# Recognizing a DUF3263 protein with a helical minibinder

A surface that mixes charged, polar and hydrophobic groups poses a problem of balance: a binder must cover the oily parts without leaving polar groups cut off from both water and partners. This DUF3263 domain-containing protein from Actinomycetota presented such a surface, mostly helical, to a 91-residue minibinder. Nothing was measured here: all structures were computed, and all outcomes were inferred from them.

Target sequence: MDDLTERQLEILEFERQWWRYAGAKAVEIERQLEMTPVAYYRALNAVIDLPAAMEHDPTLVRRLQRARTLRRRRRSGRAFRIAEA

Starting binder: SELLRQAESFMGQVRRATRQIAAAPGDPRERRRLRRRRHRYLRELVRVEEAAEADGDPEAVDVVDQVFDLYPDEVARAAAAAATGISSDSA

In silico complex, binder last:
Amino acid sequence: MDDLTERQLEILEFERQWWRYAGAKAVEIERQLEMTPVAYYRALNAVIDLPAAMEHDPTLVRRLQRARTLRRRRRSGRAFRIAEA
Amino acid sequence: SELLRQAESFMGQVRRATRQIAAAPGDPRERRRLRRRRHRYLRELVRVEEAAEADGDPEAVDVVDQVFDLYPDEVARAAAAAATGISSDSA
């Protein structure tokens, strides 16, 4: 089992506590992690599937995995078709 | 992938517009212009998500969905406009 890298730990820790910062999440992702939001979520989605992440913070990982499952079932098609407006 | 690169570019424009709206609180005409521009880039993100679905790329779909969650008020406003079928412009 591979350990998490420092960067992977930073991403998980940010996801756990980002709400404590005054700025919008997208602004804090760039300010604190020096990542675009797309790069951040791509990395986060890969990290939560690693066994080491489940070992590190199972509550957070289970919550994030459940949220992903719900999004996939609903699709993001819930009235978010702004192309039609 | 190309679709994620496009999503990154459009999200950059959404983010820039969001910062500009926050920085210009005293000009309602300029705020309206910036909100319309942001809405246009959110539309482009919808098109990227649709293309990712058609290509069978669930990773890209997930990322775009999560990026939409960063702007919940804008998403809710656009969804309400689409549901009523009324113009989204406040002229």

Each mutant was made from the running best and compared with it. Target residues are marked as such, and all others belong to the binder.

## The hydrophobic patch and its borders

The first mutant combined R15V and V61L. R15, on helix 1, had formed a salt bridge with target E30, while V61, on helix 3, had no lasting contact. The binder bearing both was predicted to far outperform the start and became the running best. In a shifted pose, V15 lay against target V27, E30 and P37, and L61 reached target R75. Broader packing may have helped, though neither mutation could be credited alone.

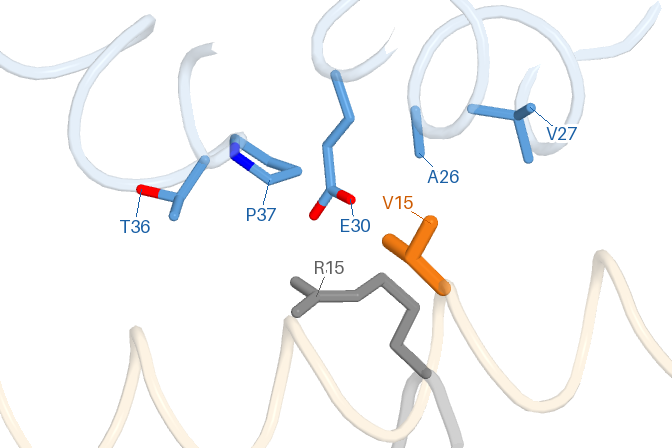
R15V beside target V27, E30 and P37, with the old side chain gray, the new one orange and target residues blue. Only one of the repeated predictions is pictured each time, with dashes for its possible hydrogen bonds; the text counts only contacts that most of the models share.

M11Y and L70E came next. M11, on helix 1, had touched target P37, and L70, on helix 3, target K25, A26 and Y41. Once both were in the sequence, predicted affinity was lower. Y11 touched target A26 and P37, while E70 traded the leucine's packing for a hydrogen bond to target Y41, possibly too little return for placing a charge there.

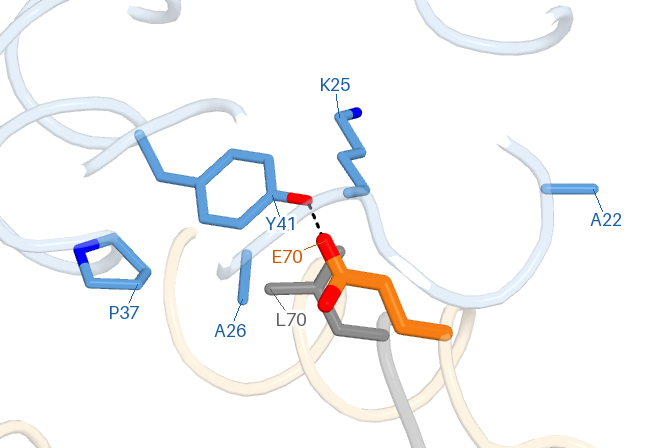
L70E with target K25, A26 and Y41.

V67L lengthened a helix 3 side chain resting on target P37, V38 and Y41. The models marked it as probably a better binder, and it was kept. L67 touched target P37 and Y41, while binder L4 picked up target V38. Leucine's longer reach presumably fitted this nonpolar patch more closely.

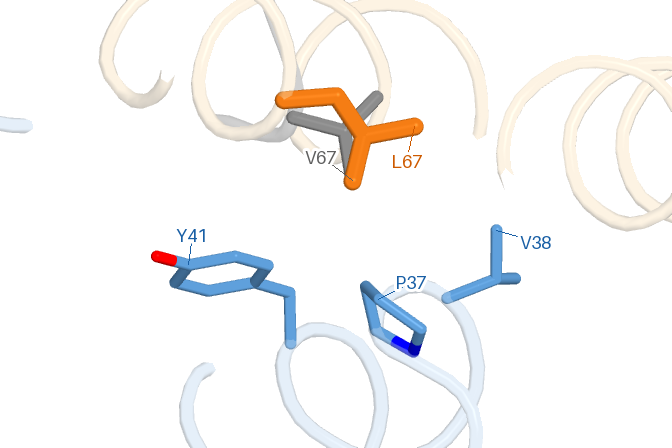
V67L with target P37, V38 and Y41.

A60L enlarged a helix 3 residue with no persistent target contact. It left predicted binding about where it had been and was not retained. L60 also found no steady partner, which probably explained the indifference.

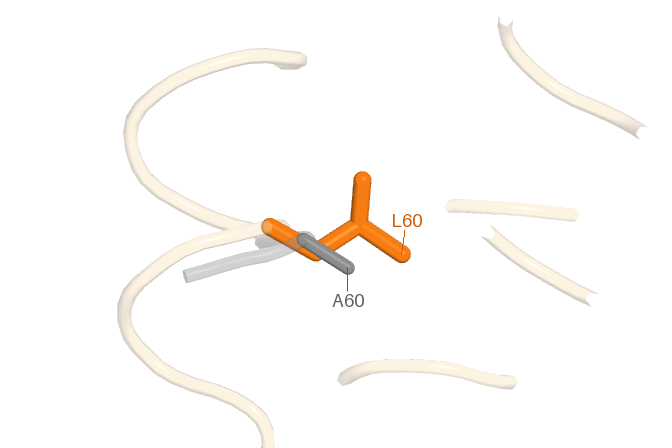
A60L, with no target residue near enough to draw.

## The charged flanks

E8L was paired with D65T. E8, on helix 1, had hydrogen-bonded to target T36, and D65, on helix 3, had formed a salt bridge with target R75. Predicted binding was greatly weakened relative to the running best. L8 still touched target V38 but could not hydrogen-bond, and T65 offered target R75 a neutral hydrogen bond in place of an ion pair. Either polar loss could have been costly.

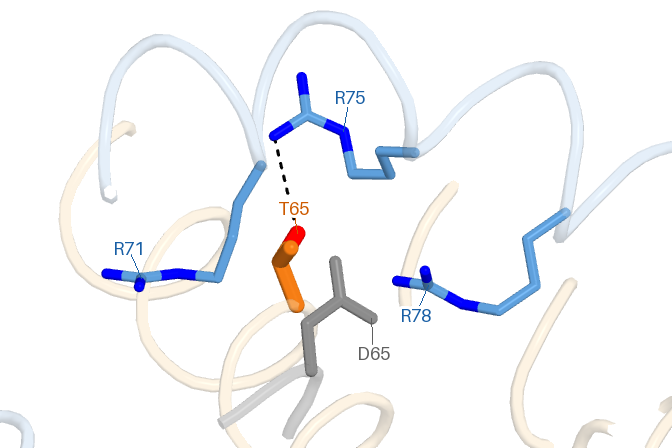
D65T with target R71, R75 and R78.

A60L returned alongside A79R, on helix 4; neither alanine had steadily touched the target. This mutant outperformed the running best in the prediction, and both mutations were carried forward. L60 remained out of contact, while R79 lay against target R78. Since A60L alone had been neutral, A79R was the likelier cause. Arginines can stack despite their like charges, which may have happened here.

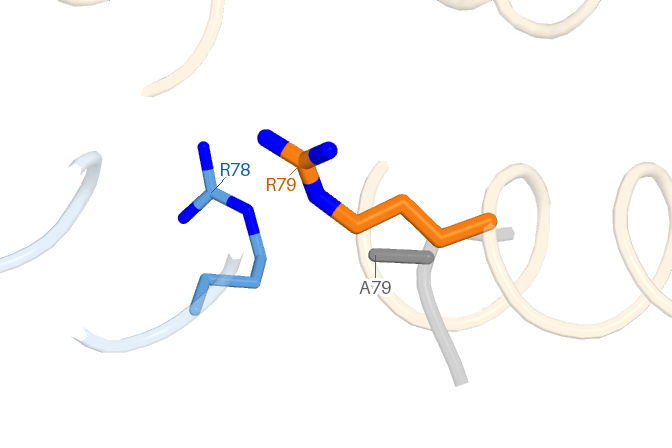
A79R beside target R78.

D65E and Q66R altered neighbours on helix 3. D65 had paired with target R75, while Q66 had touched target Y41 and R71 and hydrogen-bonded to target N45. With both mutations in place, expected affinity was far lower. E65 bridged to target R75 and R78, and R66 to target E15, but the glutamine's hydrogen bond vanished and R66 brought positive charge close to target R71. The added ion pairs apparently could not compensate.

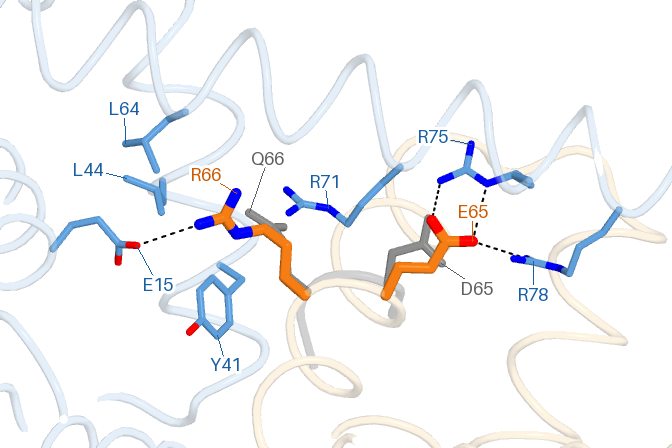
Q66R and D65E with target E15, R71, R75 and R78.

V15R restored the starting arginine, together with V64L on helix 3. V15 had touched target A26, V27, E30 and P37, whereas V64 had no stable contact. The computed verdict was a better binder, which became the running best. R15 regained its salt bridge with target E30, and L64 stayed clear of the target. The ion pair or an indirect effect of L64 could have been responsible, and the result suggested that the first mutant's gain had not required valine at position 15.

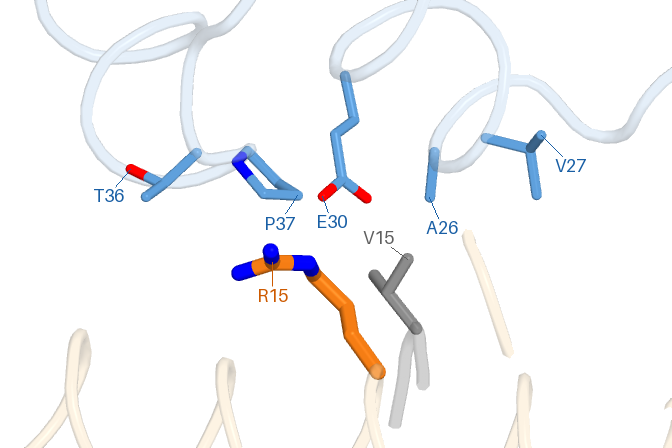
V15R with target V27, E30 and P37.

## Around target V38 and E30

V63N was combined with R79H. V63, on helix 3, had nestled among target V38, Y41 and R42, and R79 had touched target R78. The pair severely impaired modelled binding. N63 hydrogen-bonded to the backbone of target V38 but lost the packing against target V38 and Y41, while H79 hydrogen-bonded to target R78. An amide may have suited the nonpolar patch poorly, although its effect was not isolated.

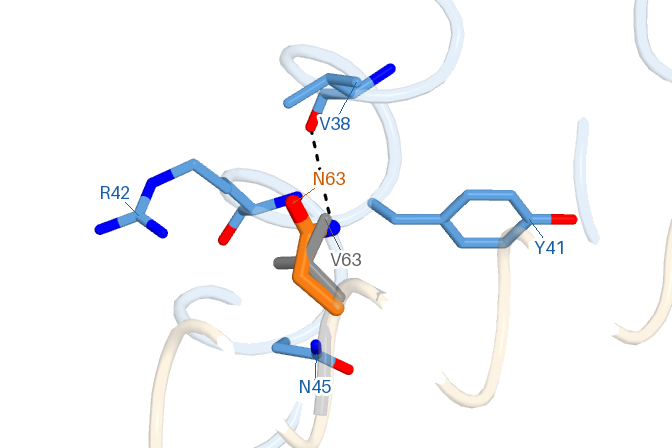
V63N with target V38, Y41 and R42.

A7Y replaced a helix 1 alanine that only grazed target V38. The prediction was for much weaker binding than the running best. Y7 found no lasting contact, the pose shifted, and R15 lost its salt bridge with target E30. The ring probably could not be accommodated in the earlier arrangement.

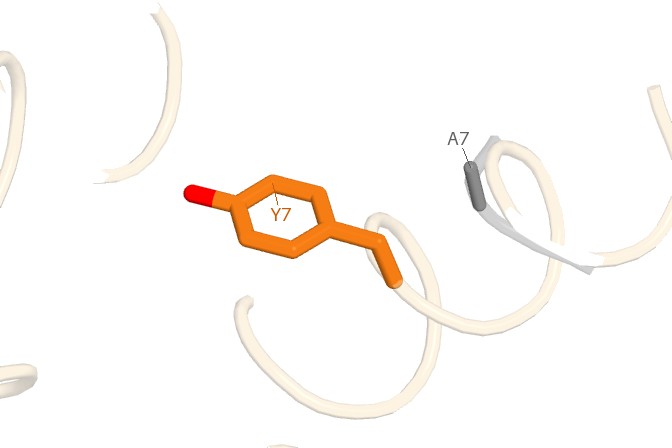
A7Y, with no target residue within drawing distance.

R15A and R79A removed two arginines, the first having engaged target E30 and P37 and the second target R78. The binder bearing them was predicted to underperform the running best. A15 only brushed target E30, and A79 had no steady contact. Alanine was presumably too short to do either job.

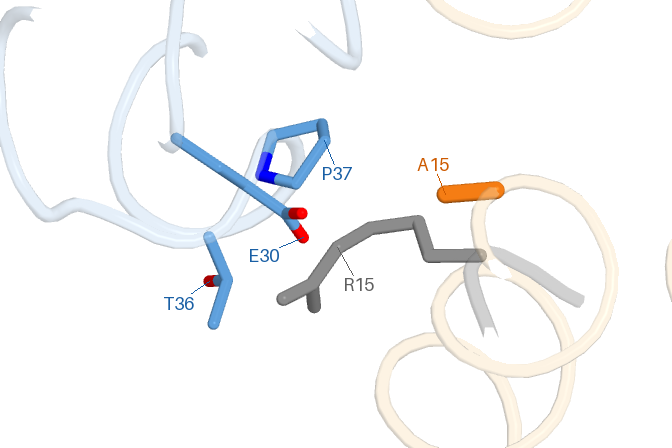
R15A with target E30, T36 and P37.

## The polar face of helix 3 and its surroundings

D62G and Q66F both lay on helix 3. D62 had formed salt bridges with target R72 and R75, and Q66 a hydrogen bond with target N45. Once these mutations were present, computed affinity fell steeply. G62 made no lasting contact, and F66 touched only target Y41. Lost polar pairing was a likely cause, and glycine may also have loosened the helix.

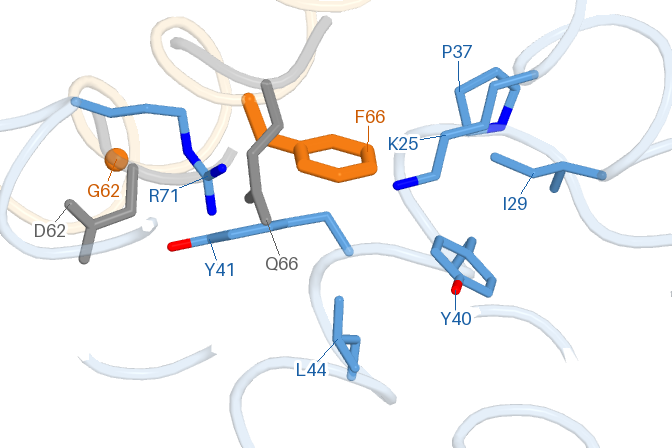
Q66F and D62G with target Y41, L44 and R71.

Q66I and R79A replaced the same glutamine, with its bond to target N45, and the arginine beside target R78. The models rated this a far worse binder. I66 preserved the packing against target Y41 and R71 but not the hydrogen bond, and A79 scarcely reached target R78. Packing alone may have been insufficient at position 66, though A79 could have shared the blame.

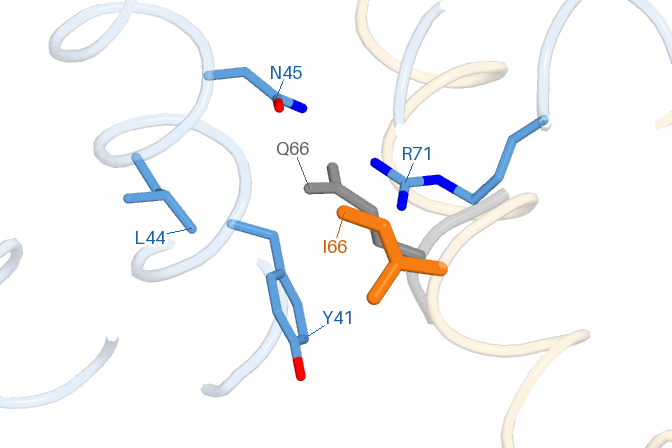
Q66I with target Y41, N45 and R71.

R15M and E49Y changed the salt-bridge partners of target E30 and R78, respectively, with E49 on helix 2. Together they impaired predicted binding. M15 spread across target A26, V27, E30 and P37, while Y49 only skimmed target R75 and R78. Wider nonpolar contact apparently did not repay the lost ion pairs.

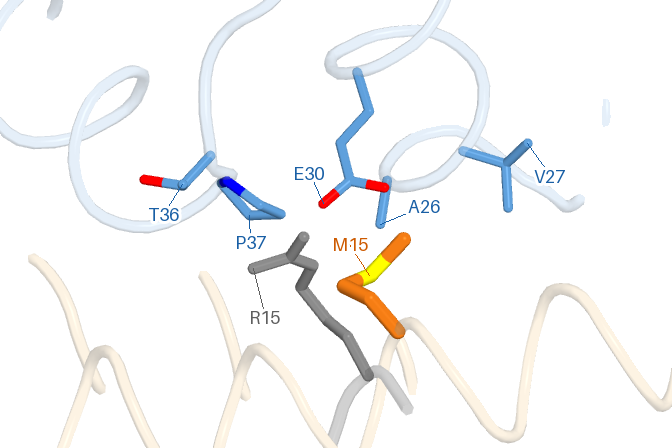
R15M with target A26, V27, E30 and P37.

D62W was paired with L70T. D62 had engaged target R68, R72 and R75, and L70 had rested on target K25. Modelled binding was sharply weakened relative to the running best. The binder could not be placed reliably, so no contacts were available to explain the result.

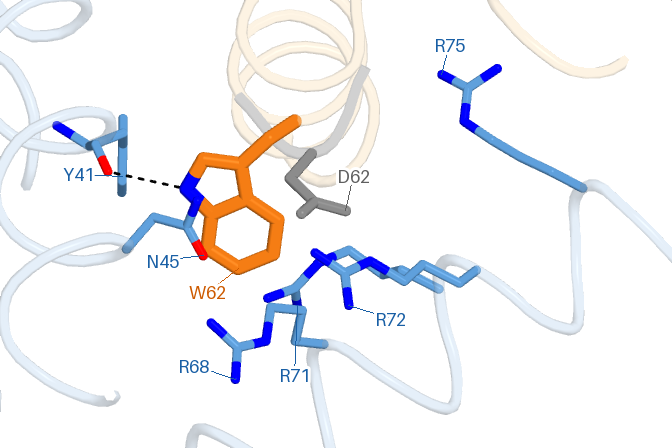
D62W with target R68, R72 and R75.

A7E and Q66I replaced the alanine grazing target V38 and the glutamine bonded to target N45. This mutant was predicted to fall far short of the running best. E7 touched target V38, and I66 again kept its packing without the hydrogen bond. That missing bond, a charge against nonpolar valine, or both could have accounted for the loss.

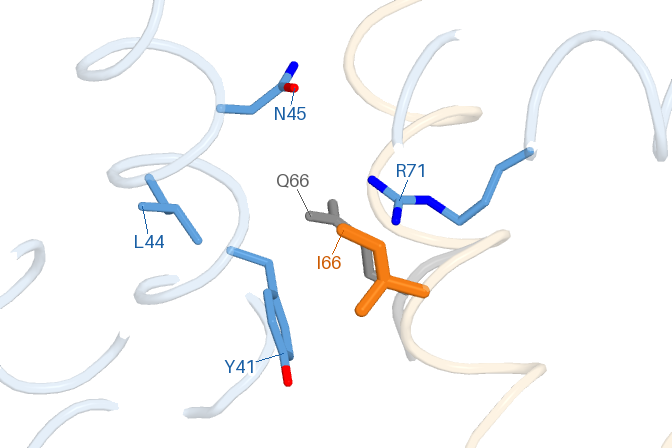
Q66I with target Y41, L44, N45 and R71.

## The whole interface

The best design overall came from the V15R and V64L mutant. It differed from the start by A60L, V61L, V64L, V67L and A79R, and was predicted to bind far better, through a confidently modelled interface.

Final binder: SELLRQAESFMGQVRRATRQIAAAPGDPRERRRLRRRRHRYLRELVRVEEAAEADGDPELLDVLDQLFDLYPDEVARARAAAATGISSDSA

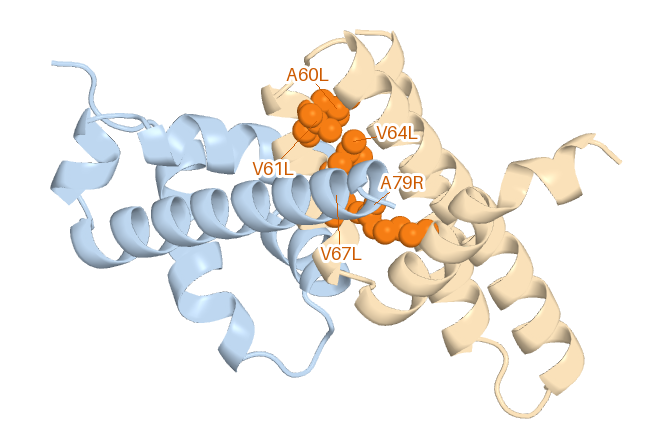
The final complex, with the target pale blue, the binder pale orange and side chains that differ from the start as orange spheres.

The predictions favored a nonpolar centre on helix 3, with V63 and L67 covering target P37, V38 and Y41, flanked by leucines at 61 and 70. Around it they favored matched polar partners: glutamine at 66 for target N45, glutamate at 8 for target T36, arginine at 15 for target E30, and acidic residues at 49, 62 and 65 for the target's arginines. Arginine at 79 was also favored, despite lying beside target R78.

They disfavored a bulky ring at 7, polar replacements at 63 and 70, and trading established hydrogen bonds or salt bridges for hydrophobic contact. Because most mutations came in pairs, the clearest predicted preferences were those tested singly: leucine over valine at 67, and alanine over tyrosine at 7.